The starting design was a 117-residue nanobody modelled against a TonB C-terminal domain-containing protein from Roseateles.

Target sequence: MRFFELFMVMVLAGASSFTSAAPSKLEPGRCPVKPPPQLSDKRLPNGEFFMTARYLLKADGAIEQITVEGKGPESFRRAIADAIRAYECVPAAADQEIESEFRIRIS

Starting nanobody sequence: QVQLVESGGGLVQAGDSLRLSCAASGRTFSLLGMGWFRQAPGKERERVASIIISRGITDYADSVKGRFTISRDNAKRTLYLQMNTLKPEDTAVYYCAANTRRKRGYWGQGTQVTVSS

In silico complex, binder last:
């Protein structure tokens, strides 16, 4: 909840401009099994690539709304998304919006 | 399709031990993870301990590490929480929760633990 917004009228329907909490980091121990991204394309560019993944982690462990942003091949973004879909997570009390950073280095 | 029933709560004194049980019934073949959660009056529900059943991987909240132990008896389909060296701040309703590989979640009704000083 943004404390600057205490004086404003909340419009629930169509209130996308009043989105509440910022995404959180994944809690240690929430997803004990996290397969690493698999980069199987044999024509990978050399370099260092930084990717930001965002997803909705449901209380029951389901993962939805995965987006991956960053400069680099689309295959890198797809590999990260596929890895996140394979996470095994324990239950939680509430749904959480998660943001995770990935660093990929090809040498 | 999965029912969870907690038991073992009660009133104890600081320093005491208590063991909670969570009996799981129904279609338990598909269970992936289980855990214990607690909610004190006026606080948000928090994770206490959890386990990935097939892998035996456990995790604990910092506030309970070294004092609480999660375990499971697969034959009885029962999850346990051994709580040692209890403190007044451990007072809460304790909930058992589980999810399936198909990402369905289940909660028990809770059991009260009260620790007096």
């Amino acid at each position: 909840m943004r404390f600057f917004e205490l004086f404003m009228v909340m419009v629930l329907a169509g209130a996308s401009s009043f989105t509440s909490a910022a995404p959180s980091k994944l809690e240690p121990g929430r997803c004990p099994v996290k397969p690493p991204p698999q980069l199987s394309d044999k024509r990978l560019p050399n370099g260092e690539f930084f990717m930001t993944a965002r997803y909705l982690l449901k209380a029951d462990g389901a993962i939805e709304q995965i987006t991956v942003e960053g400069k680099g091949p689309e295959s890198f973004r797809r590999a990260i998304a596929d890895a996140i879909r394979a996470y095994e997570c324990v239950p939680a009390a509430a749904d959480q919006e998660i943001e995770s950073e990935f660093r990929i280095r090809i040498s | 399709q999965v029912q969870l029933v907690e038991s073992g709560g009660g009133l104890v004194q600081a320093g005491d031990s208590l063991r909670l049980s969570c009996a799981a019934s129904g279609r338990t073949f598909s269970l992936l993870g289980m855990g214990w959660f607690r909610q004190a009056p006026g606080k948000e529900r928090e994770r206490v301990a959890s386990i990935i059943i097939s892998r035996g991987i456990t995790d604990y909240a910092d506030s309970v590490k070294g004092r609480f132990t999660i375990s499971r008896d697969n034959a009885k389909r029962t999850l346990y929480l051994q709580m040692n060296t209890l403190k007044p701040e451990d007072t809460a309703v304790y909930y058992c929760a589980a999810n399936t590989r198909r990402k369905r979640g289940y909660w028990g009704q809770g059991t009260q633990v009260t620790v007096s000083s």

Residues are numbered sequentially along each chain, not by an antibody numbering scheme. Every structure and outcome described here was computed, and none was measured in a laboratory.

The nanobody sat on a surface made mostly of loops, around the target's Val90 and Pro91. From CDR2, Ser50 and Ile52 rested on target Val90, Ile52 and Ile57 on target Pro32, and Asp59 on target Gly29. Binder Arg55 lay against target Val33 and formed a salt bridge with target Glu88, which Leu32 of CDR1 also touched. In CDR3, Asn99 hydrogen-bonded to the backbone of target Asp60 and Cys89 and joined Ala97 against target Pro91, while Lys103 covered target Gly61 and Ala62. The framework took part as well: Phe37 met target Pro91 and Ala92, Arg45 and Trp107 met target Ala93, and Arg47 hydrogen-bonded to the backbone of target Pro28.

The first mutant carried R55G in CDR2, a substitution predicted to be strongly unfavorable for binding. Glycine has no side chain with which to cover target Val33 or pair with target Glu88, and the mutant could not be placed on the target with confidence. The lost contacts, or a more flexible loop, may have been responsible. The starting design was kept.

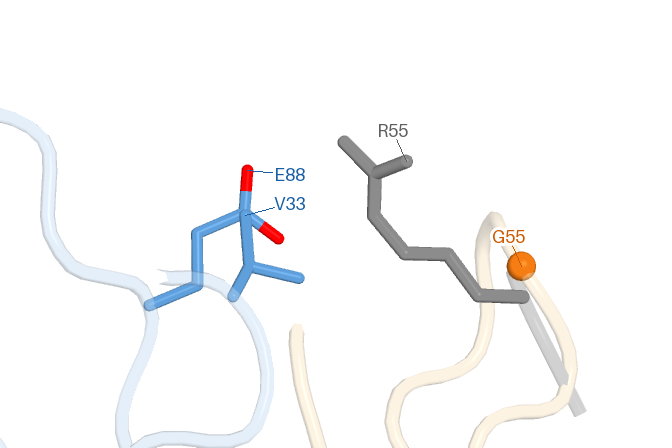
R55G is shown beside target Val33 and Glu88, with the old side chain in gray, the new one in orange and target residues in blue. Here and below, any dashes link polar atoms that lie close in one sampled model; the text counts only contacts that most of the models share.

The G105Y mutant, altered in CDR3, was expected to lose affinity for the target. Binder Gly105 had only grazed target Asp60, and with tyrosine there no reliable binding arrangement emerged. A rigid aromatic ring may have been more than the space could accept, and the substitution was dropped.

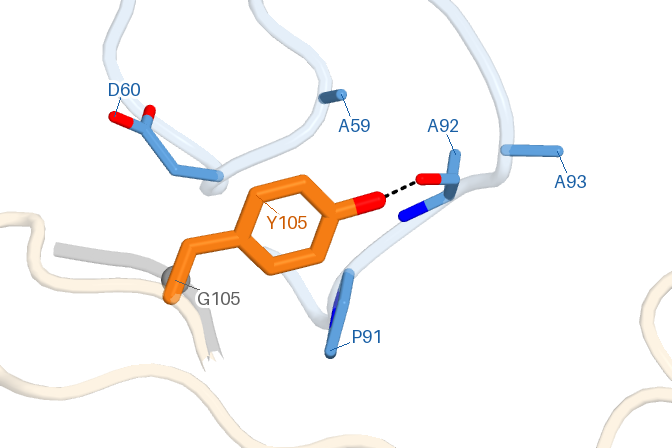
G105Y is shown with target Ala59, Asp60, Pro91, Ala92 and Ala93.

In the mutant combining R55H, A97F and K103F, predicted recognition of the target was far poorer. The original residues had contacted target Val33 and Glu88, Pro91, and Gly61 and Ala62, respectively. Each was exchanged for a ring, and the model of the complex became uncertain. The loss could not be assigned to any one substitution, and none was retained.

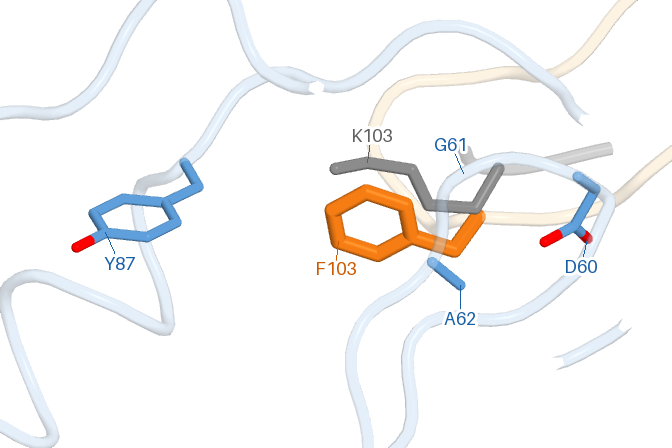
K103F is shown with target Asp60, Gly61, Ala62 and Tyr87.

Where G33F was made in CDR1, the binder's computed affinity fell sharply. Binder Gly33 had been just within reach of target Pro91, whereas the mutant had no well-defined position on the target. A phenyl ring so near the middle of the interface probably kept the surfaces from closing together.

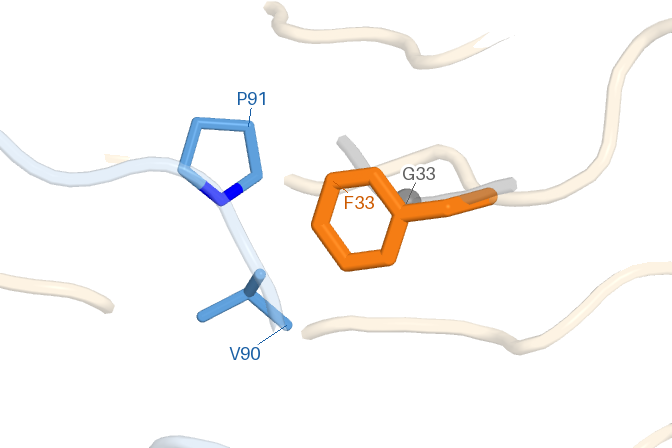
G33F is shown with target Val90 and Pro91.

Modelling suggested that, upon N99L in CDR3, the binder lost much of its affinity. Binder Asn99 had touched target Pro91 and hydrogen-bonded to the backbone of target Asp60 and Cys89. Leucine is similar in size, but its side chain cannot form hydrogen bonds, which plausibly explains why no convincing complex was found. The starting design remained the best design so far.

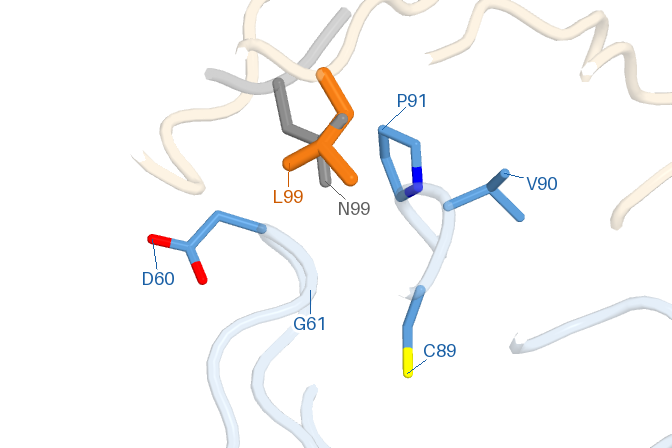
N99L is shown with target Asp60, Gly61, Cys89, Val90 and Pro91.

When G105I was introduced into CDR3, predicted binding improved. Where glycine had scarcely reached target Asp60, isoleucine packed against target Ala59, Asp60 and Pro91. Binder Asn99 also gained packing against target Asp60, although binder Arg47 lost its hydrogen bond to target Pro28. Taken with the tyrosine result, this suggested a space suited to a compact aliphatic group. The G105I mutant became the best design so far.

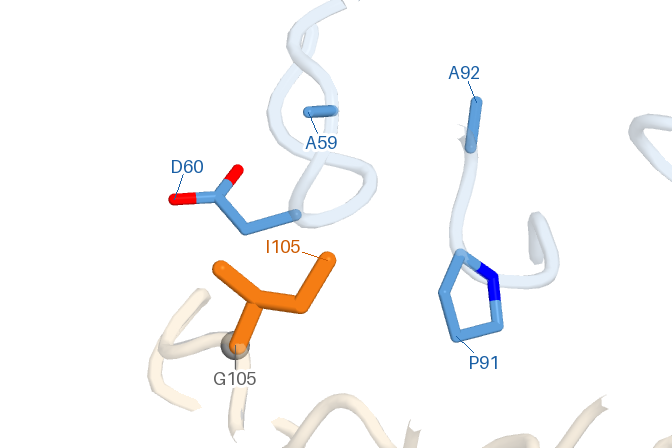
G105I is shown with target Ala59, Asp60, Pro91 and Ala92.

Added to that design, G33A in CDR1 was predicted to be favorable for binding. Glycine's faint contact with target Pro91 gave way to a methyl group resting on target Val90. The position that had not tolerated phenylalanine apparently had room for a small nonpolar group, and alanine may also have steadied the backbone. G33A was carried forward together with G105I.

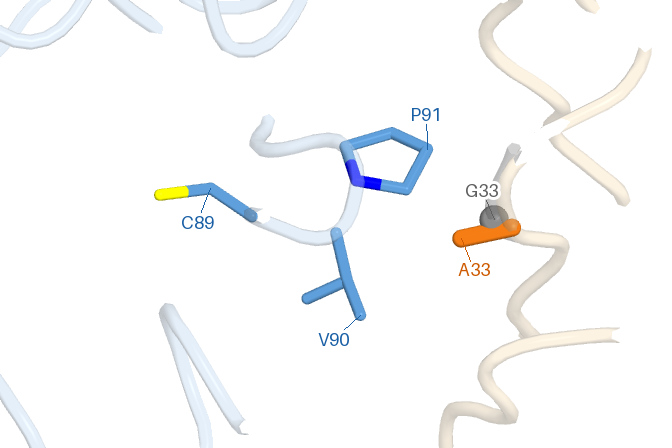
G33A is shown with target Cys89, Val90 and Pro91.

The I105W mutant was expected to lose a great deal of affinity relative to this doubly substituted design. Binder Ile105 had fitted against target Asp60 and Pro91, but with tryptophan the placement of the nanobody was unreliable. As with tyrosine, the likely difficulty was a large, flat ring in a limited space. Isoleucine was kept.

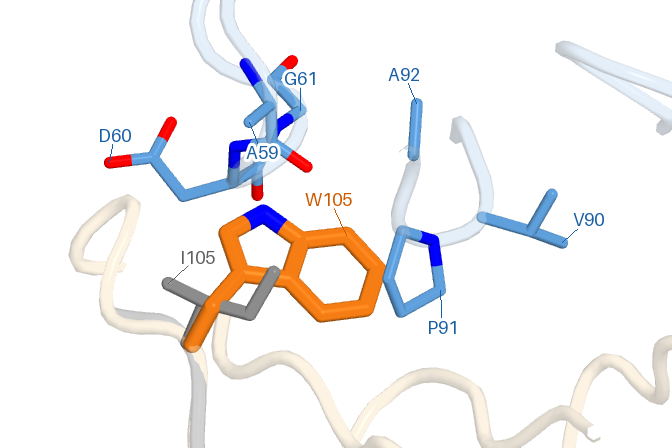
I105W is overlaid on the earlier design's pose, with target Ala59, Asp60, Gly61, Val90, Pro91 and Ala92.

In the mutant carrying L32K in CDR1 and S50T and R55S in CDR2, modelled recognition of the target was much poorer. Threonine preserved serine's contact with target Val90, but neither Lys32 nor Ser55 of the binder engaged the target consistently, so their predecessors' contacts with target Glu88 and Val33 were gone. Elsewhere, binder Ile52, Ile57 and Lys103 lost contact with target Val90, Pro32 and Gly61, respectively. Releasing Glu88 may have loosened the wider interface, although the substitutions were not tested separately. All were discarded.

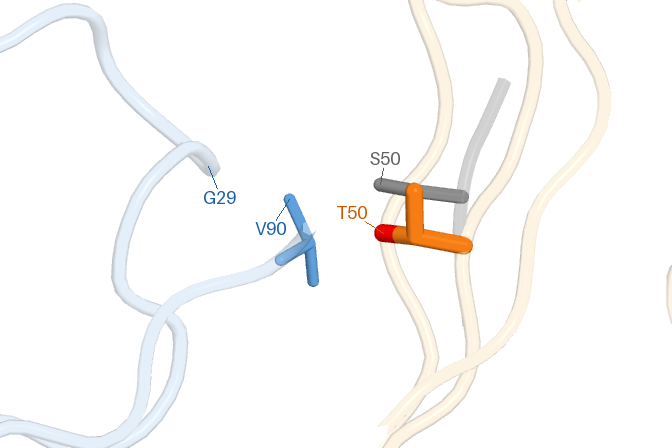
S50T is shown with target Gly29 and Val90.

Where S50N alone was made, the binder's predicted affinity dropped steeply. Asparagine lay against target Val90 just as serine had, so the contacts did not explain the result. One possibility is that a larger polar group was costly to bury beside a valine. Serine stayed in place.

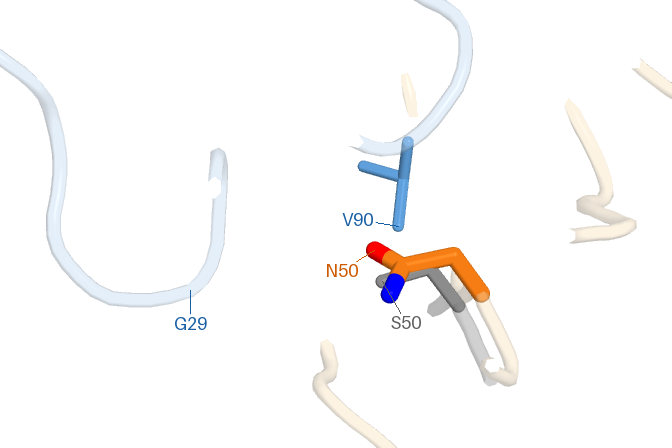
S50N is shown with target Gly29 and Val90.

Modelling suggested that, upon R104K in CDR3, the binder retained about the same affinity. Both side chains merely brushed target Asp60, and both are positively charged, so little changed at the interface. With no clear gain, the substitution was not carried forward.

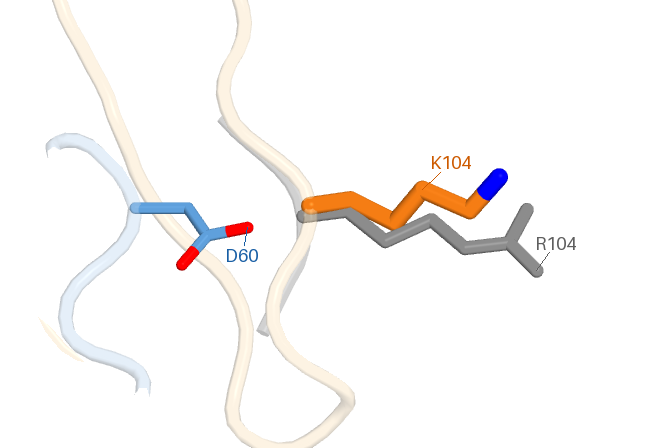
R104K is shown with target Asp60.

When F29S was introduced into CDR1 of the best design so far, predicted binding was essentially unchanged. Neither phenylalanine nor serine made a lasting contact with the target, which probably explains why so large a chemical change mattered so little. Phenylalanine was retained.

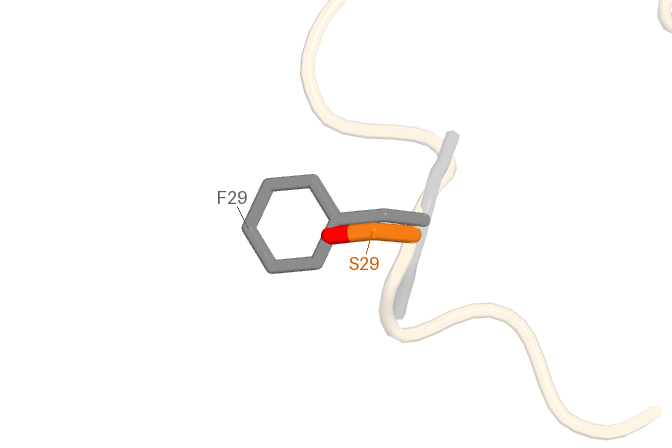
F29S is shown with no target residue near enough to be drawn.

R55K in CDR2 was computed to be neutral for binding. Lysine reproduced both of arginine's roles, lying along target Val33 and forming a salt bridge with target Glu88. Set beside the glycine result, this suggested that a long, positively charged side chain suited the position, whichever group carried the charge. The design kept its arginine.

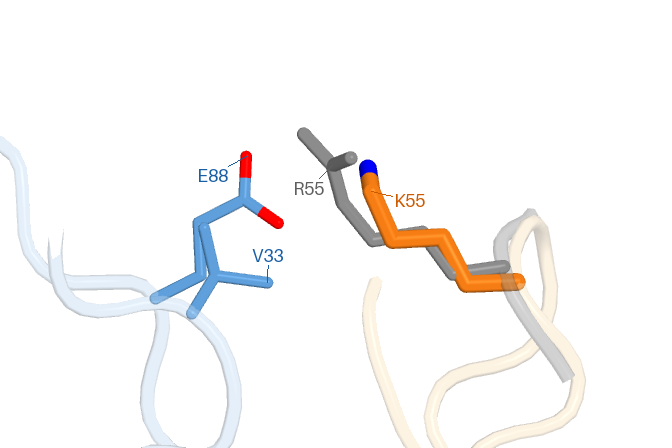
R55K is shown with target Val33 and Glu88.

The A33I mutant was predicted to lose much of its affinity for the target. Binder Ala33 had sat against target Val90, and with isoleucine no dependable complex was obtained. The series at this CDR1 position pointed to a tight size limit: glycine seemed to leave a gap, alanine to fill it, and isoleucine and phenylalanine to overfill it.

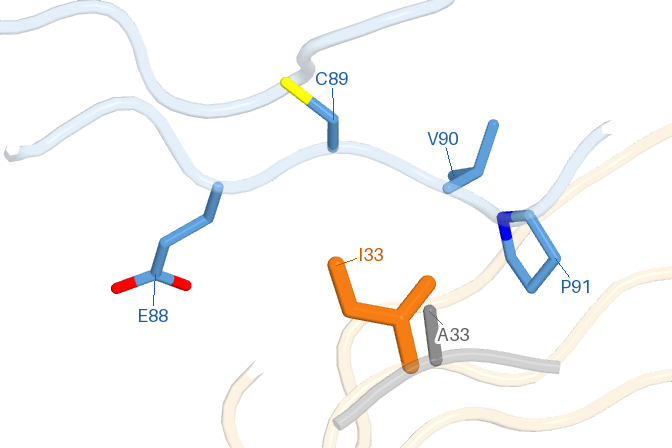
A33I is shown with target Glu88, Cys89, Val90 and Pro91.

In the D59L mutant, altered in CDR2, computed recognition of the target was far poorer. Binder Asp59 had simply rested on target Gly29, yet leucine left the binding mode unresolved. That modest contact did not account for so large an effect, though a small polar side chain may suit this target loop better than a bulkier nonpolar one. Aspartate was kept.

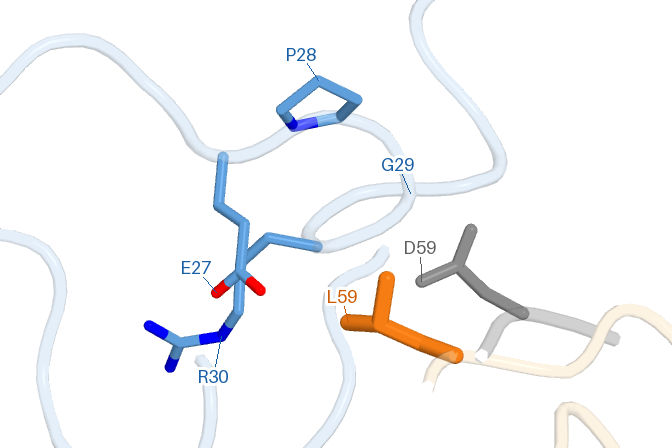
D59L is shown with target Glu27, Pro28, Gly29 and Arg30.

Where S50R, I52R and K103R were made together, the binder's modelled affinity fell greatly. Binder Ser50 and Ile52 had between them covered target Val90 and Pro32, and binder Lys103 had lain over target Gly61 and Ala62. The mutant found no settled position. Long, charged side chains would be poor partners for a valine and a proline, but the individual effects were not separable, and the set was dropped.

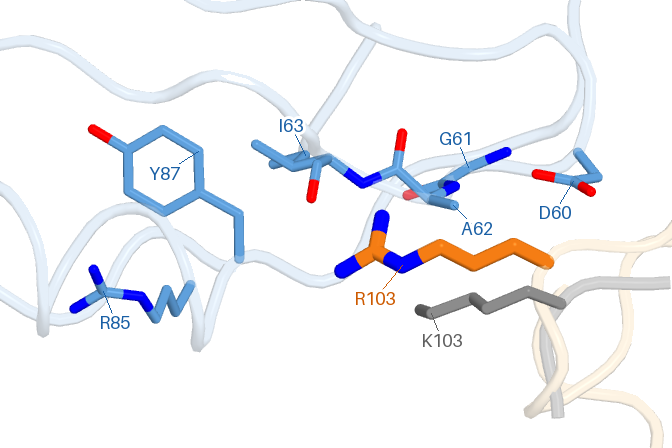
K103R is overlaid on the earlier design's pose, with target Asp60, Gly61, Ala62, Ile63, Arg85 and Tyr87.

Modelling suggested that, upon S54K in CDR2 together with R101Y and R102S in CDR3, the binder gained affinity. None of the original residues had held a steady contact with the target, and of the replacements only Tyr101 reached it, lightly touching target Glu88. The contacts therefore offered little explanation, and no single substitution could be credited. A change in loop conformation or charge distribution may have contributed. All three joined G33A and G105I in the best design so far.

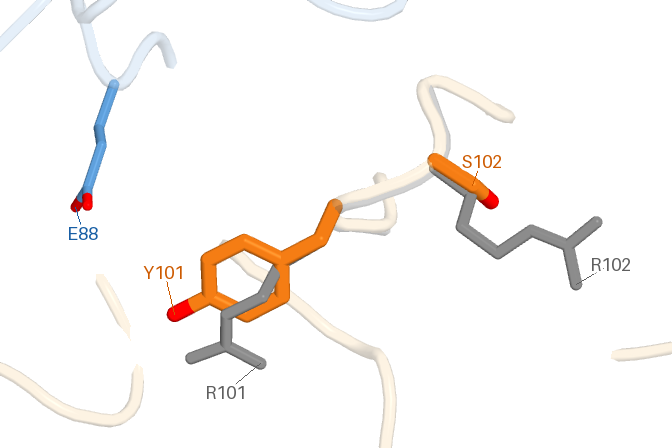
R101Y and R102S are shown with target Glu88.

When I52F was introduced into CDR2 of that design, predicted binding stayed about the same. Phenylalanine kept isoleucine's contact with target Pro32 but exchanged target Val90 for Val33. Binder Arg47 also lost a contact with target Val90, and binder Arg55 lost both its packing on target Val33 and its salt bridge with target Glu88. The ring may have compensated for these losses, and in this setting the salt bridge appeared dispensable. The substitution was not adopted.

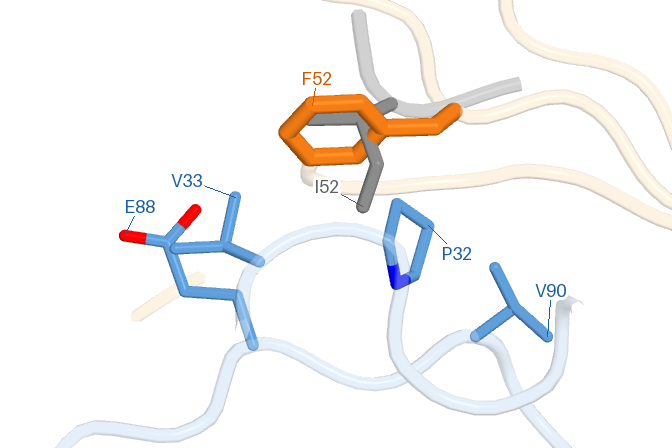
I52F is shown with target Pro32, Val33, Glu88 and Val90.

The combination of I52F, K103L and I105T was predicted to be highly unfavorable for binding. No trustworthy arrangement of the complex was found. Because I52F alone had been tolerated, suspicion fell on the CDR3 substitutions or their interplay with it. Leucine replaced the long, charged side chain over target Gly61 and Ala62, and threonine put a smaller, more polar group where isoleucine had met target Ala59, Asp60 and Pro91. These effects could not be told apart, and the mutant was set aside.

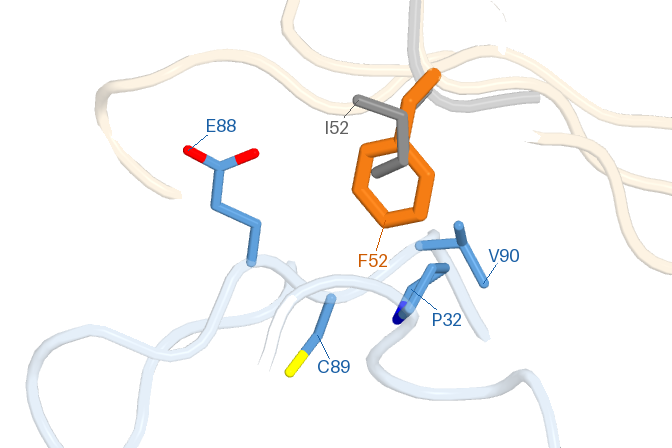
I52F is overlaid on the earlier design's pose, with target Pro32, Glu88, Cys89 and Val90.

The best design overall thus carried G33A, S54K, R101Y, R102S and G105I. It was predicted to bind far better than the starting nanobody, and its interface was modelled with confidence.

Final nanobody sequence: QVQLVESGGGLVQAGDSLRLSCAASGRTFSLLAMGWFRQAPGKERERVASIIIKRGITDYADSVKGRFTISRDNAKRTLYLQMNTLKPEDTAVYYCAANTYSKRIYWGQGTQVTVSS

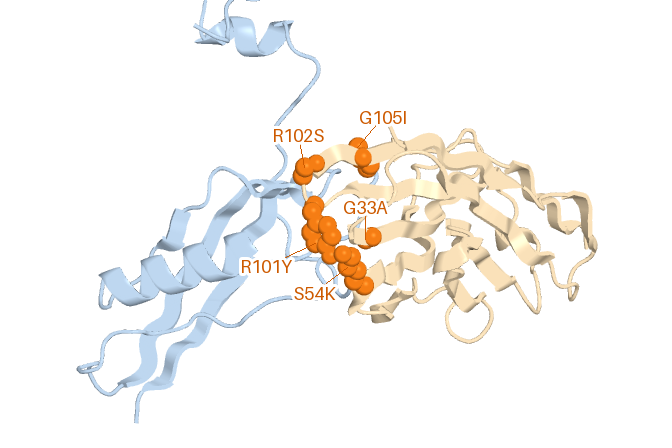
The whole final complex is shown with the target in pale blue, the binder in pale orange and the side chains that differ from the start as orange spheres.

Against this target, the predictions favored close, correctly sized packing around target Val90 and Pro91. The gains traceable to single substitutions came from alanine at binder position 33, against target Val90, and isoleucine at binder position 105, against target Ala59, Asp60 and Pro91. Alongside these, the predictions favored asparagine at binder position 99 to hydrogen-bond with the backbone of target Asp60 and Cys89, a small serine at position 50 beside target Val90, and aspartate at position 59 beside target Gly29. Binder position 55 accepted arginine or lysine opposite target Glu88, and position 52 accepted a nonpolar isoleucine or phenylalanine over target Pro32.

The binder's Leu32, Ile57 and Lys103 completed the modelled interface, together with framework Phe37, Arg45 and Trp107 along target Pro91 to Ala93, and Arg47, which in the final design touched target Val90 and formed a salt bridge with target Glu27. Binder Lys54, Tyr101 and Ser102 were favored as a group, while positions 29 and 104 tolerated the substitutions tried. The predictions argued against large side chains at binder position 33, aromatic rings at 105, leucine in place of the polar residues at 59 and 99, asparagine at 50, and removal of the side chain at 55.